Biochemist: The target is a bacterial UPF0033 domain-containing protein: MSREIRVDKILDVKGLSCPGPTVLTMKALEGMKKGKVLQVIANDTSTRLAIPSLCMNTGYELLEFREDEGTLYFFIKS

The starting design is an antibody Fv: VH: QVQLVQSGAEVKKPGASVKVSCKASGYTFTHDEINWVRQAPGQGLEWMGDIDAGDGDTQYDKKFQGRVTMTRDTSISTAYMELSRLRSDDTAVYYCARQQATRFFDNMDIVWGQGTTVTVSS VL: DIQMTQSPSFLSASVGDRVTITCRASQGIGRSLAWYQQKPEKAPKRLIYAASNLESGVPSRFSGSGSGTEFTLTISSLQPEDFATYYCQQDFGQGVTFGQGTKLEIK

Predicted starting complex, target first:
């Protein structure tokens, strides 16, 4: 079961393909206060691997990933 | 029903300071951020900064850095914006606004205070 | 900083007209764009969030489109209550930036 996750900022990158979603996710995280939660909404299937890899390489914590009807949701602690 | 109620109108002289209050009700104050936006007569909207009501962390627009201080008192669910060294071009309506944190994938609701008129007469 | 430039600054139109207002961001912001309506002596009211999603209770004659740097607000059939000033607003970067506004007047 997913945790109850508070969302402090939403980044909607549906319609963008690699590298757009990853670049914008990185820029959004860099602009956020520490310890806040970014929800990223994407539909490019490459984000299934690219966004978790971004989190691993940068140290931002990926709190949860969900996929629903072709839409991918990432919850990232800044 | 979420509501933000601001303090009353102020008239100030140049060089003075003003502190506007924004009392929140109808939600858990410490869960959300309060934004401050001003609007000079006949002019557009100008974002001044925000405060996290939970931990007190602030972010200010560079135009106001050094003159603005945003604080809150969690015991009375009230945010404050203080602007110092007032000039005549600080005459404006000052608004607070709250953006709701959410667990859904759709929308983060926003609620505005009624505005506080600050007049700085030279 | 991300600058938001609206066009036009003033727009004169008749009831029933189709109205389009544009907003340009100085850098790509994805869909992190909102549209506000403001009437004299009132707080702004958000109409559209995430570029194209209508707020609850906003009439369907309002629509938004765009992503990246170019965005539009469209009113498909102007009503008397739609005469107001309209602002775009980004929240992608650090903080928030508003466009300079578009005043929509009756002609």
């Amino acid at each position: 079961m997913s945790r109850e996750i508070r969302v402090d900022k939403i980044l909607d990158v549906k319609g963008l393909s690699c590298p757009g979603p990853t670049v914008l996710t990185m820029k959004a995280l860099e602009g956020m206060k520490k310890g806040k939660v970014l929800q990223v909404i994407a539909n490019d299937t490459s984000t299934r691997l690219a966004i978790p890899s971004l989190c691993m390489n940068t140290g931002y914590e990926l709190l949860e990933f969900r996929e629903d009807e072709g839409t991918l949701y990432f919850f990232i602690k800044s | 029903q979420v509501q933000l109620v601001q303090s009353g109108a102020e008239v100030k002289k140049p060089g003075a300071s003003v502190k506007v209050s924004c009392k929140a009700s109808g939600y858990t104050f410490t869960h959300d951020e309060i934004n401050w936006v001003r609007q000079a007569p006949g002019q557009g909207l100008e974002w001044m900064g925000d405060i996290d009501a939970g931990d007190g962390d602030t972010q200010y627009d560079k135009k106001f850095q050094g003159r603005v201080t945003m604080t809150r008192d969690t015991s009375i669910s009230t945010a404050y914006m203080e602007l110092s060294r007032l000039r005549s071009d600080d005459t404006a309506v000052y608004y607070c606004a709250r953006q709701q944190a959410t667990r859904f994938f759709d929308n983060m609701d926003i609620v505005w205070g009624q505005g506080t008129t600050v007049t700085v007469s030279s | 900083d991300i600058q938001m430039t609206q066009s036009p600054s003033f727009l004169s139109a008749s009831v029933g007209d189709r109205v389009t207002i544009t907003c340009r961001a100085s850098q790509g912001i994805g869909r992190s764009l909102a549209w506000y309506q403001q009437k004299p002596e009132k707080a702004p009211k958000r109409l559209i969030y995430a570029a194209s999603n209508l707020e609850s209770g906003v009439p369907s004659r309002f629509s938004g489109s765009g992503s990246g740097t170019e965005f539009t607000l469209t009113i498909s059939s102007l009503q008397p209550e739609d005469f107001a000033t309209y602002y775009c607003q980004q929240d992608f970067g650090q903080g928030v930036t508003f466009g300079q506004g578009t005043k929509l007047e009756i002609k």

How does it sit?

Structural biologist: Every structure and outcome here is computed, and none is measured. With each chain numbered sequentially, heavy-chain E33 and D50 form salt bridges with target K33, as heavy-chain D52 and D55 do with target K36. CDR-H3 lies along target E4 to I10. Light-chain R31 pairs with target D12, while light-chain F92 rests against target L11, L24 and K27. This is our template until a design outranks it.

Biochemist: What is the expected binding outcome of heavy-chain D52N?

Structural biologist: Probably greatly diminished binding. In the template, this CDR-H2 aspartate pairs with target K36, and the variant has no reliable pose. Asparagine is similar in size but neutral, which suggests that the charge matters.

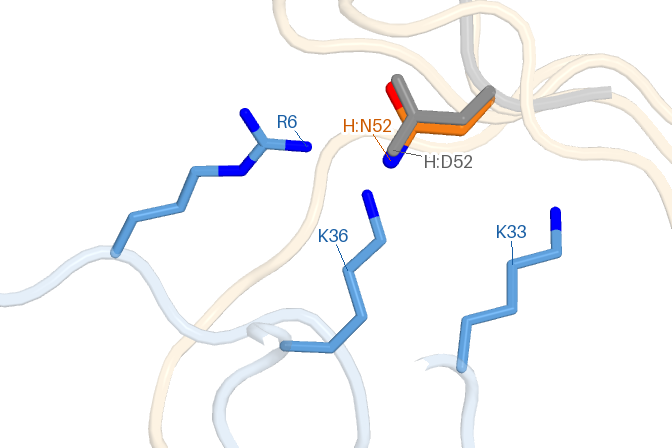
Heavy-chain D52N is laid onto the template's pose near target R6, K33 and K36, with the old side chain gray, the new one orange and target residues blue. Only one of the repeated predictions is pictured each time, with dashes for its possible hydrogen bonds; the discussion ignores those that don't recur across predictions.

Biochemist: Is light-chain R31L + G93D worth synthesizing for tighter binding?

Structural biologist: No, it is predicted to bind far worse. Leucine in CDR-L1 cannot keep arginine's salt bridge to target D12, and aspartate adds bulk and charge where the CDR-L3 glycine grazes target K9. No clear pose emerges, and either mutation could be responsible.

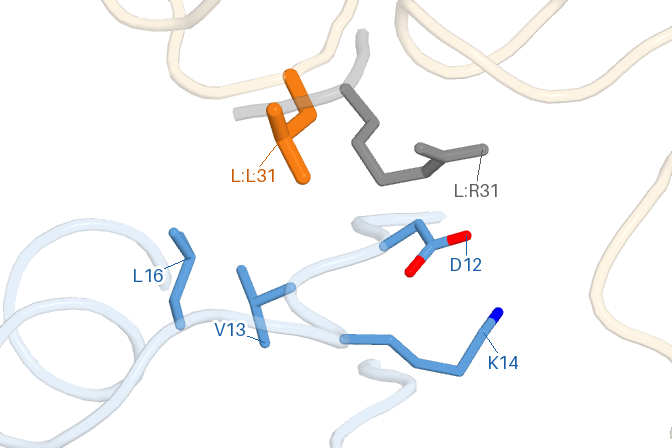
Light-chain R31L is shown with target D12, V13, K14 and L16.

Biochemist: In which direction does light-chain R31N push binding?

Structural biologist: Downward, in the prediction, with the binder's placement uncertain. Asparagine is polar, but shorter than arginine and uncharged. I infer that polarity alone cannot replace a long, positive side chain lying against target D12.

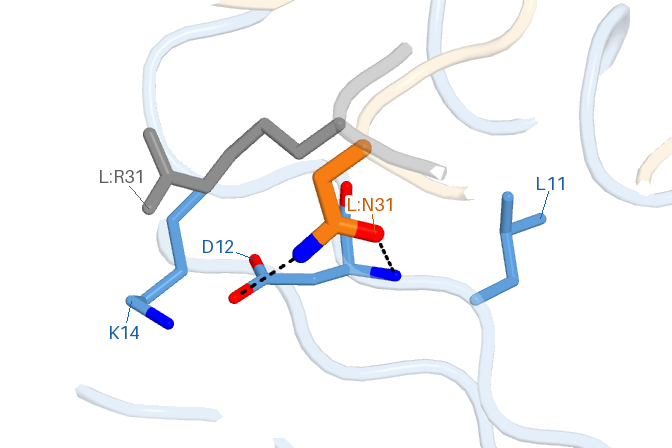
Light-chain R31N is shown with target L11, D12 and K14.

Biochemist: After light-chain D91W, does the binder attach better than before?

Structural biologist: No, it is expected to attach less well. This CDR-L3 aspartate has a backbone hydrogen bond with target K9. A bulky indole may distort that arrangement, though the variant has no dependable pose to check.

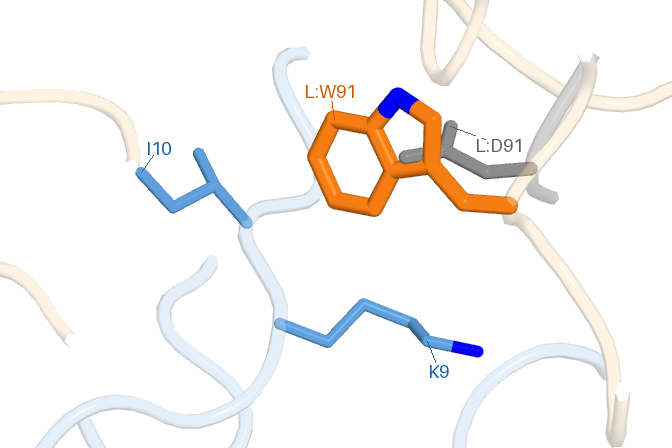
Light-chain D91W is shown with target K9 and I10.

Biochemist: What should I expect from heavy-chain D52Y + M108I?

Structural biologist: Diminished binding is predicted. Tyrosine removes the charge facing target K36, while isoleucine puts a branched side chain where the CDR-H3 methionine lies along target V7 to I10. The new contacts are uncertain, and this design cannot separate the mutations.

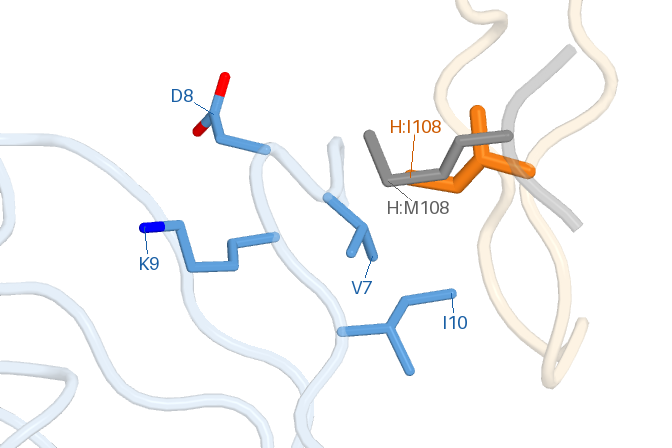
Heavy-chain M108I is shown with target V7, D8, K9 and I10.

Biochemist: Would heavy-chain M108F be worth making for a tighter grip?

Structural biologist: Probably not; predicted binding looks unchanged. Phenylalanine covers the same stretch as methionine, target V7, D8, K9 and I10. That surface seems to accept a hydrophobic ring without rewarding it.

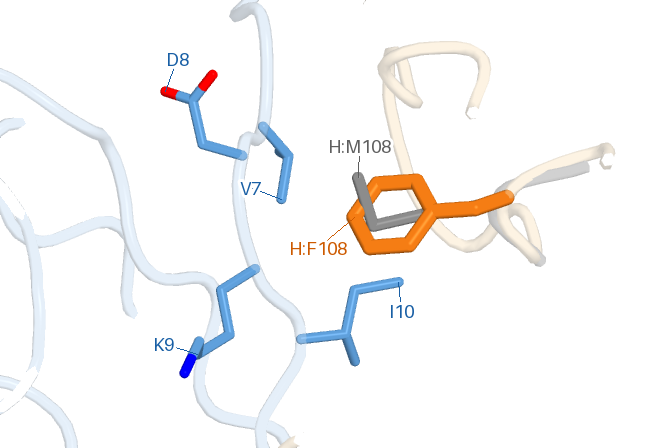
Heavy-chain M108F is shown with target V7, D8, K9 and I10.

Biochemist: Which way does light-chain S32L move binding?

Structural biologist: Sharply downward, as modelled. The small CDR-L1 serine only brushes target I10 and L11, and with leucine the binder finds no settled position. Those hydrophobic neighbours might seem inviting, but there may be too little room for a larger side chain.

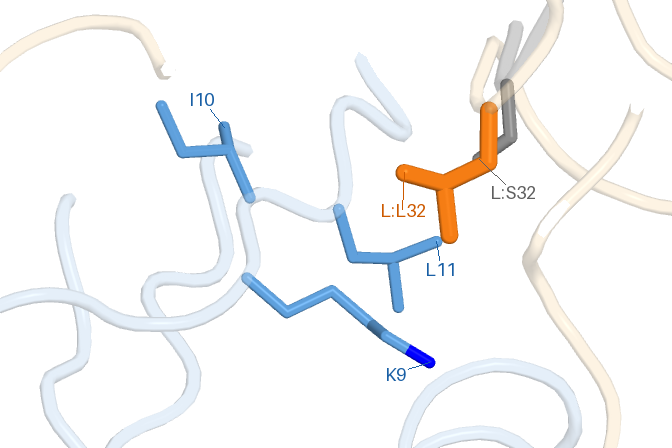
Light-chain S32L is shown with target K9, I10 and L11.

Biochemist: Does the binder attach better with heavy-chain E33A?

Structural biologist: No, about as before, by prediction. This CDR-H1 position loses its salt bridge to target K33, and the binder adopts a different pose with alanine against target R6. The rearrangement may offset the loss, so the bridge could still matter in the original pose.

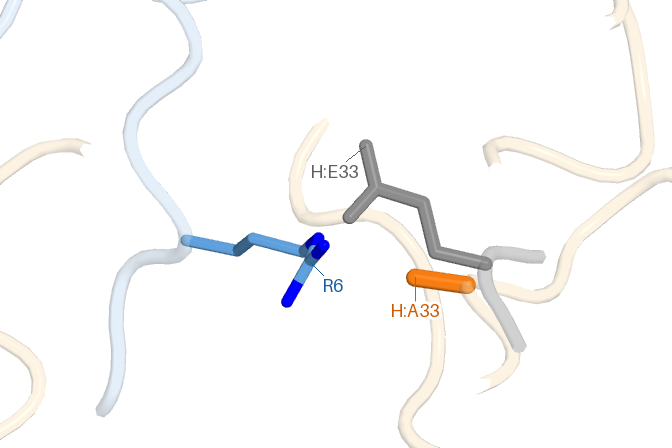
Heavy-chain E33A is shown near target R6, with the old binder laid onto the new pose.

Biochemist: What is the likely outcome of heavy-chain D52Y + F105Y?

Structural biologist: Weaker predicted binding, with no trustworthy pose. Position 52 again loses its charge pairing with target K36, and the CDR-H3 phenylalanine, which skims target Q39 and I41, gains a hydroxyl. Given heavy-chain D52N, I suspect the lost charge, but neither mutation is isolated here.

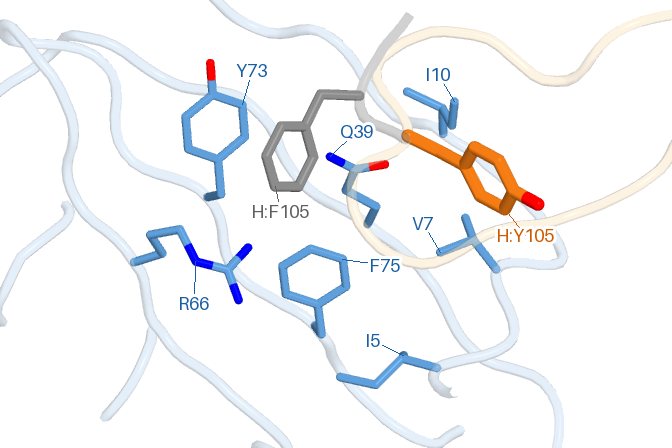
Heavy-chain F105Y is shown with target residues including V7, Q39 and F75.

Biochemist: If I want tighter binding, should I synthesize heavy-chain T102V?

Structural biologist: Probably not; computed binding is much the same. Both residues join CDR-H3 to target V7 through a hydrogen bond between backbones, which presumably explains why threonine's hydroxyl is dispensable.

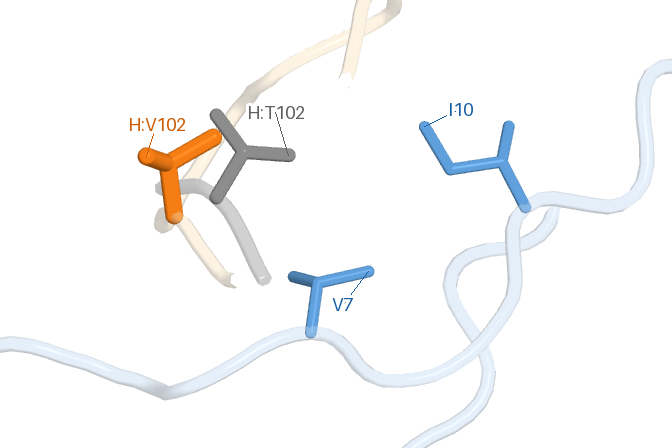
Heavy-chain T102V is shown with target V7 and I10.

Biochemist: Where does heavy-chain M108I alone push binding?

Structural biologist: Nowhere; the prediction stays put. Methionine spans target V7 to I10, whereas isoleucine keeps only I10, apparently enough hydrophobic contact. That points to heavy-chain D52Y as the likely liability when the two are combined.

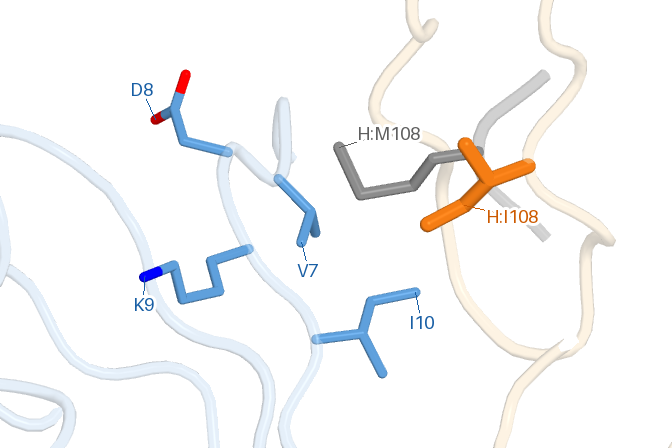
Heavy-chain M108I is shown with target V7, D8, K9 and I10.

Biochemist: Could you say whether the binder attaches better after heavy-chain N107K?

Structural biologist: Yes, it is predicted to attach far better, and this becomes the template. The CDR-H3 asparagine has no steady target contact, and lysine only grazes target I10. Elsewhere, heavy-chain D57 gains a salt bridge with target K36, and heavy-chain F105 settles against target V7. Heavy-chain H31 loses its backbone hydrogen bond to target R6, and heavy-chain R103 leaves target E4. The benefit may therefore be indirect, through how the loop sits.

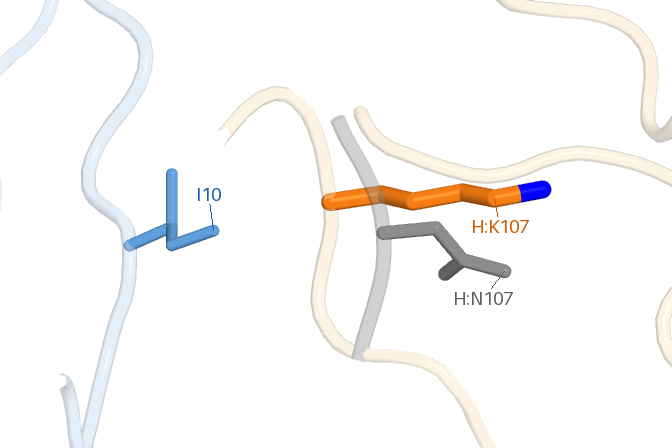
Heavy-chain N107K is shown with target I10.

Biochemist: What outcome do you expect from light-chain G30L?

Structural biologist: Much weaker predicted binding than the new template. This CDR-L1 glycine lies just within reach of L24 on the target's helix. Leucine yields no convincing pose, perhaps because it is too large for the gap.

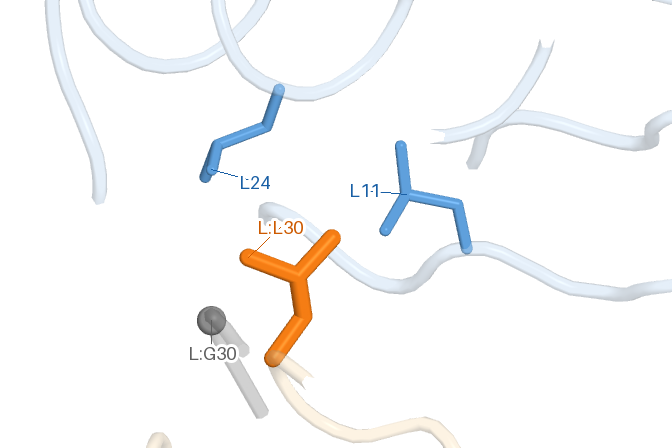
Light-chain G30L is shown with target L11 and L24.

Biochemist: Is heavy-chain K107L worth making?

Structural biologist: No, it is expected to bind far worse, and its placement is unresolved. Lysine's glancing contact with target I10 does not explain so large an effect. Since both asparagine and leucine fall well short, its charge or flexible length may matter.

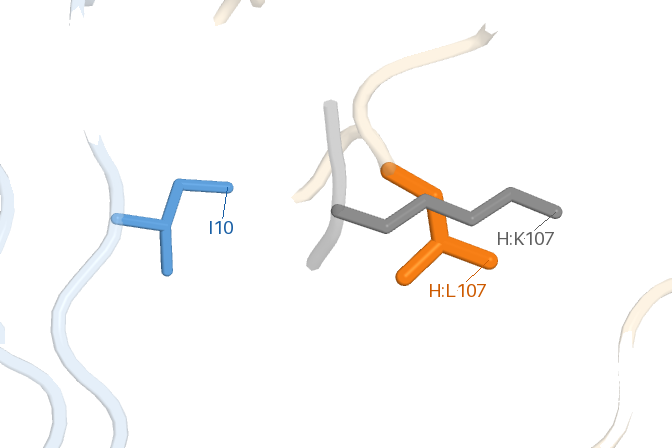
Heavy-chain K107L is shown with target I10.

Biochemist: In which direction does heavy-chain F105H + light-chain G30A push binding?

Structural biologist: Upward, as computed, so both enter the template. Histidine keeps the backbone hydrogen bond to target Q39 but gives up phenylalanine's packing against target V7 and F75. Alanine now nestles against target L24, suggesting that a methyl fits where leucine does not. Heavy-chain R103 also gains contact with target I5 and F75 and a salt bridge to target E64. Neither mutation can take the credit alone.

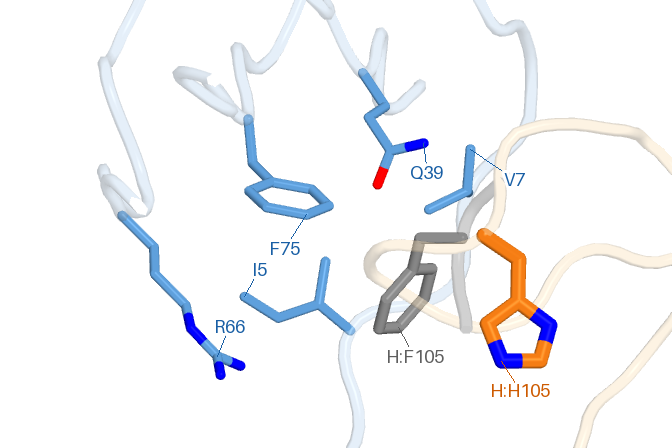
Heavy-chain F105H is shown with target I5, V7, Q39, R66 and F75.

Biochemist: Does heavy-chain F29L make the binder attach better?

Structural biologist: Yes, modelled attachment improves, and the mutation joins the template. Neither residue at this CDR-H1 position touches the target consistently, so contacts do not explain it. The smaller hydrophobic side chain might alter how the loop is supported from within.

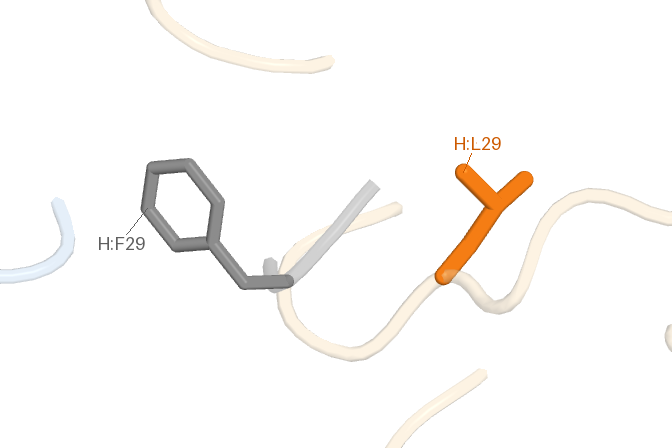
Heavy-chain F29L is shown with the old binder laid onto the new pose and no target residue close enough to draw.

Biochemist: What is the expected outcome of heavy-chain H31L?

Structural biologist: Probably unchanged binding, going by the prediction, so histidine stays. In this template it only brushes target R6, and leucine makes no lasting contact. There seems to be little to lose at this CDR-H1 position.

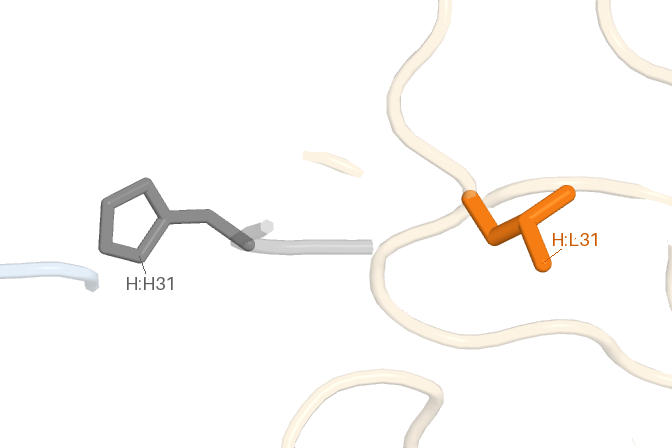
Heavy-chain H31L is shown with the old binder laid onto the new pose and no target residue close enough to draw.

Biochemist: Is light-chain D91T worth synthesizing for tighter binding?

Structural biologist: No, its predicted binding is far worse. The backbone hydrogen bond with target K9 disappears, and threonine bonds to target E4 in a different pose. Since tryptophan also fares poorly, bulk alone is an unlikely explanation; aspartate may shape the loop or complement the nearby lysine's charge.

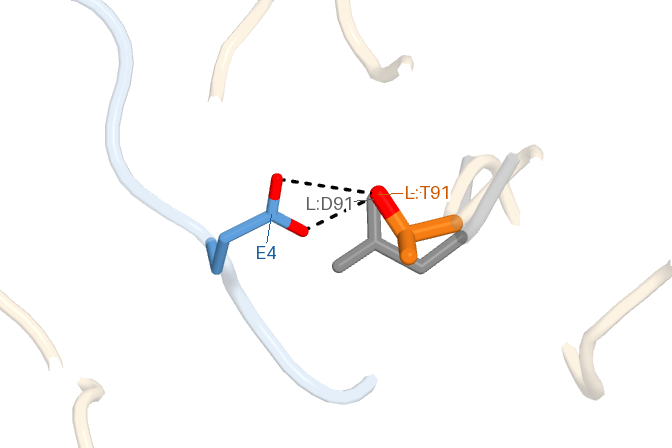
Light-chain D91T is shown near target E4, with the old binder laid onto the new pose.

Biochemist: Which design ranks best overall?

Structural biologist: The one carrying heavy-chain F29L + F105H + N107K and light-chain G30A, which has a well-defined modelled interface and is predicted to bind far better than the start: VH: QVQLVQSGAEVKKPGASVKVSCKASGYTLTHDEINWVRQAPGQGLEWMGDIDAGDGDTQYDKKFQGRVTMTRDTSISTAYMELSRLRSDDTAVYYCARQQATRFHDKMDIVWGQGTTVTVSS VL: DIQMTQSPSFLSASVGDRVTITCRASQGIARSLAWYQQKPEKAPKRLIYAASNLESGVPSRFSGSGSGTEFTLTISSLQPEDFATYYCQQDFGQGVTFGQGTKLEIK

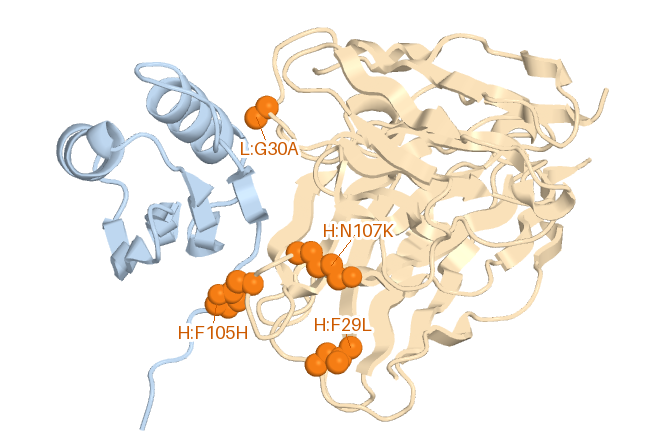
The whole final complex is shown with the target pale blue, the binder pale orange and side chains that differ from the start as orange spheres.

Biochemist: So what does this target want from a binder?

Structural biologist: The predictions favor acidic residues facing its basic ones. In the final complex, heavy-chain E33 and D50 meet target K33, heavy-chain D52 and D55 meet target K36, and D52 also reaches target R6. Target D12 calls for the opposite charge, supplied by light-chain R31.

Along the target's strand, they favor light-chain D91 and its neighbours making backbone hydrogen bonds with target K9, and the light-chain F92 ring against target L11 and the helix. Heavy-chain 108 covers target I10 and accepts methionine, phenylalanine or isoleucine. Lysine is preferred at heavy-chain 107 and leucine at heavy-chain 29, despite little or no direct contact. Light-chain A30 is favored together with heavy-chain H105, which in the final complex bonds to target I5 and Q39 and lies against target V7.

They argue against neutralizing heavy-chain D52 or light-chain R31, replacing heavy-chain K107 or light-chain D91, and putting a side chain as large as leucine at light-chain 30 or 32.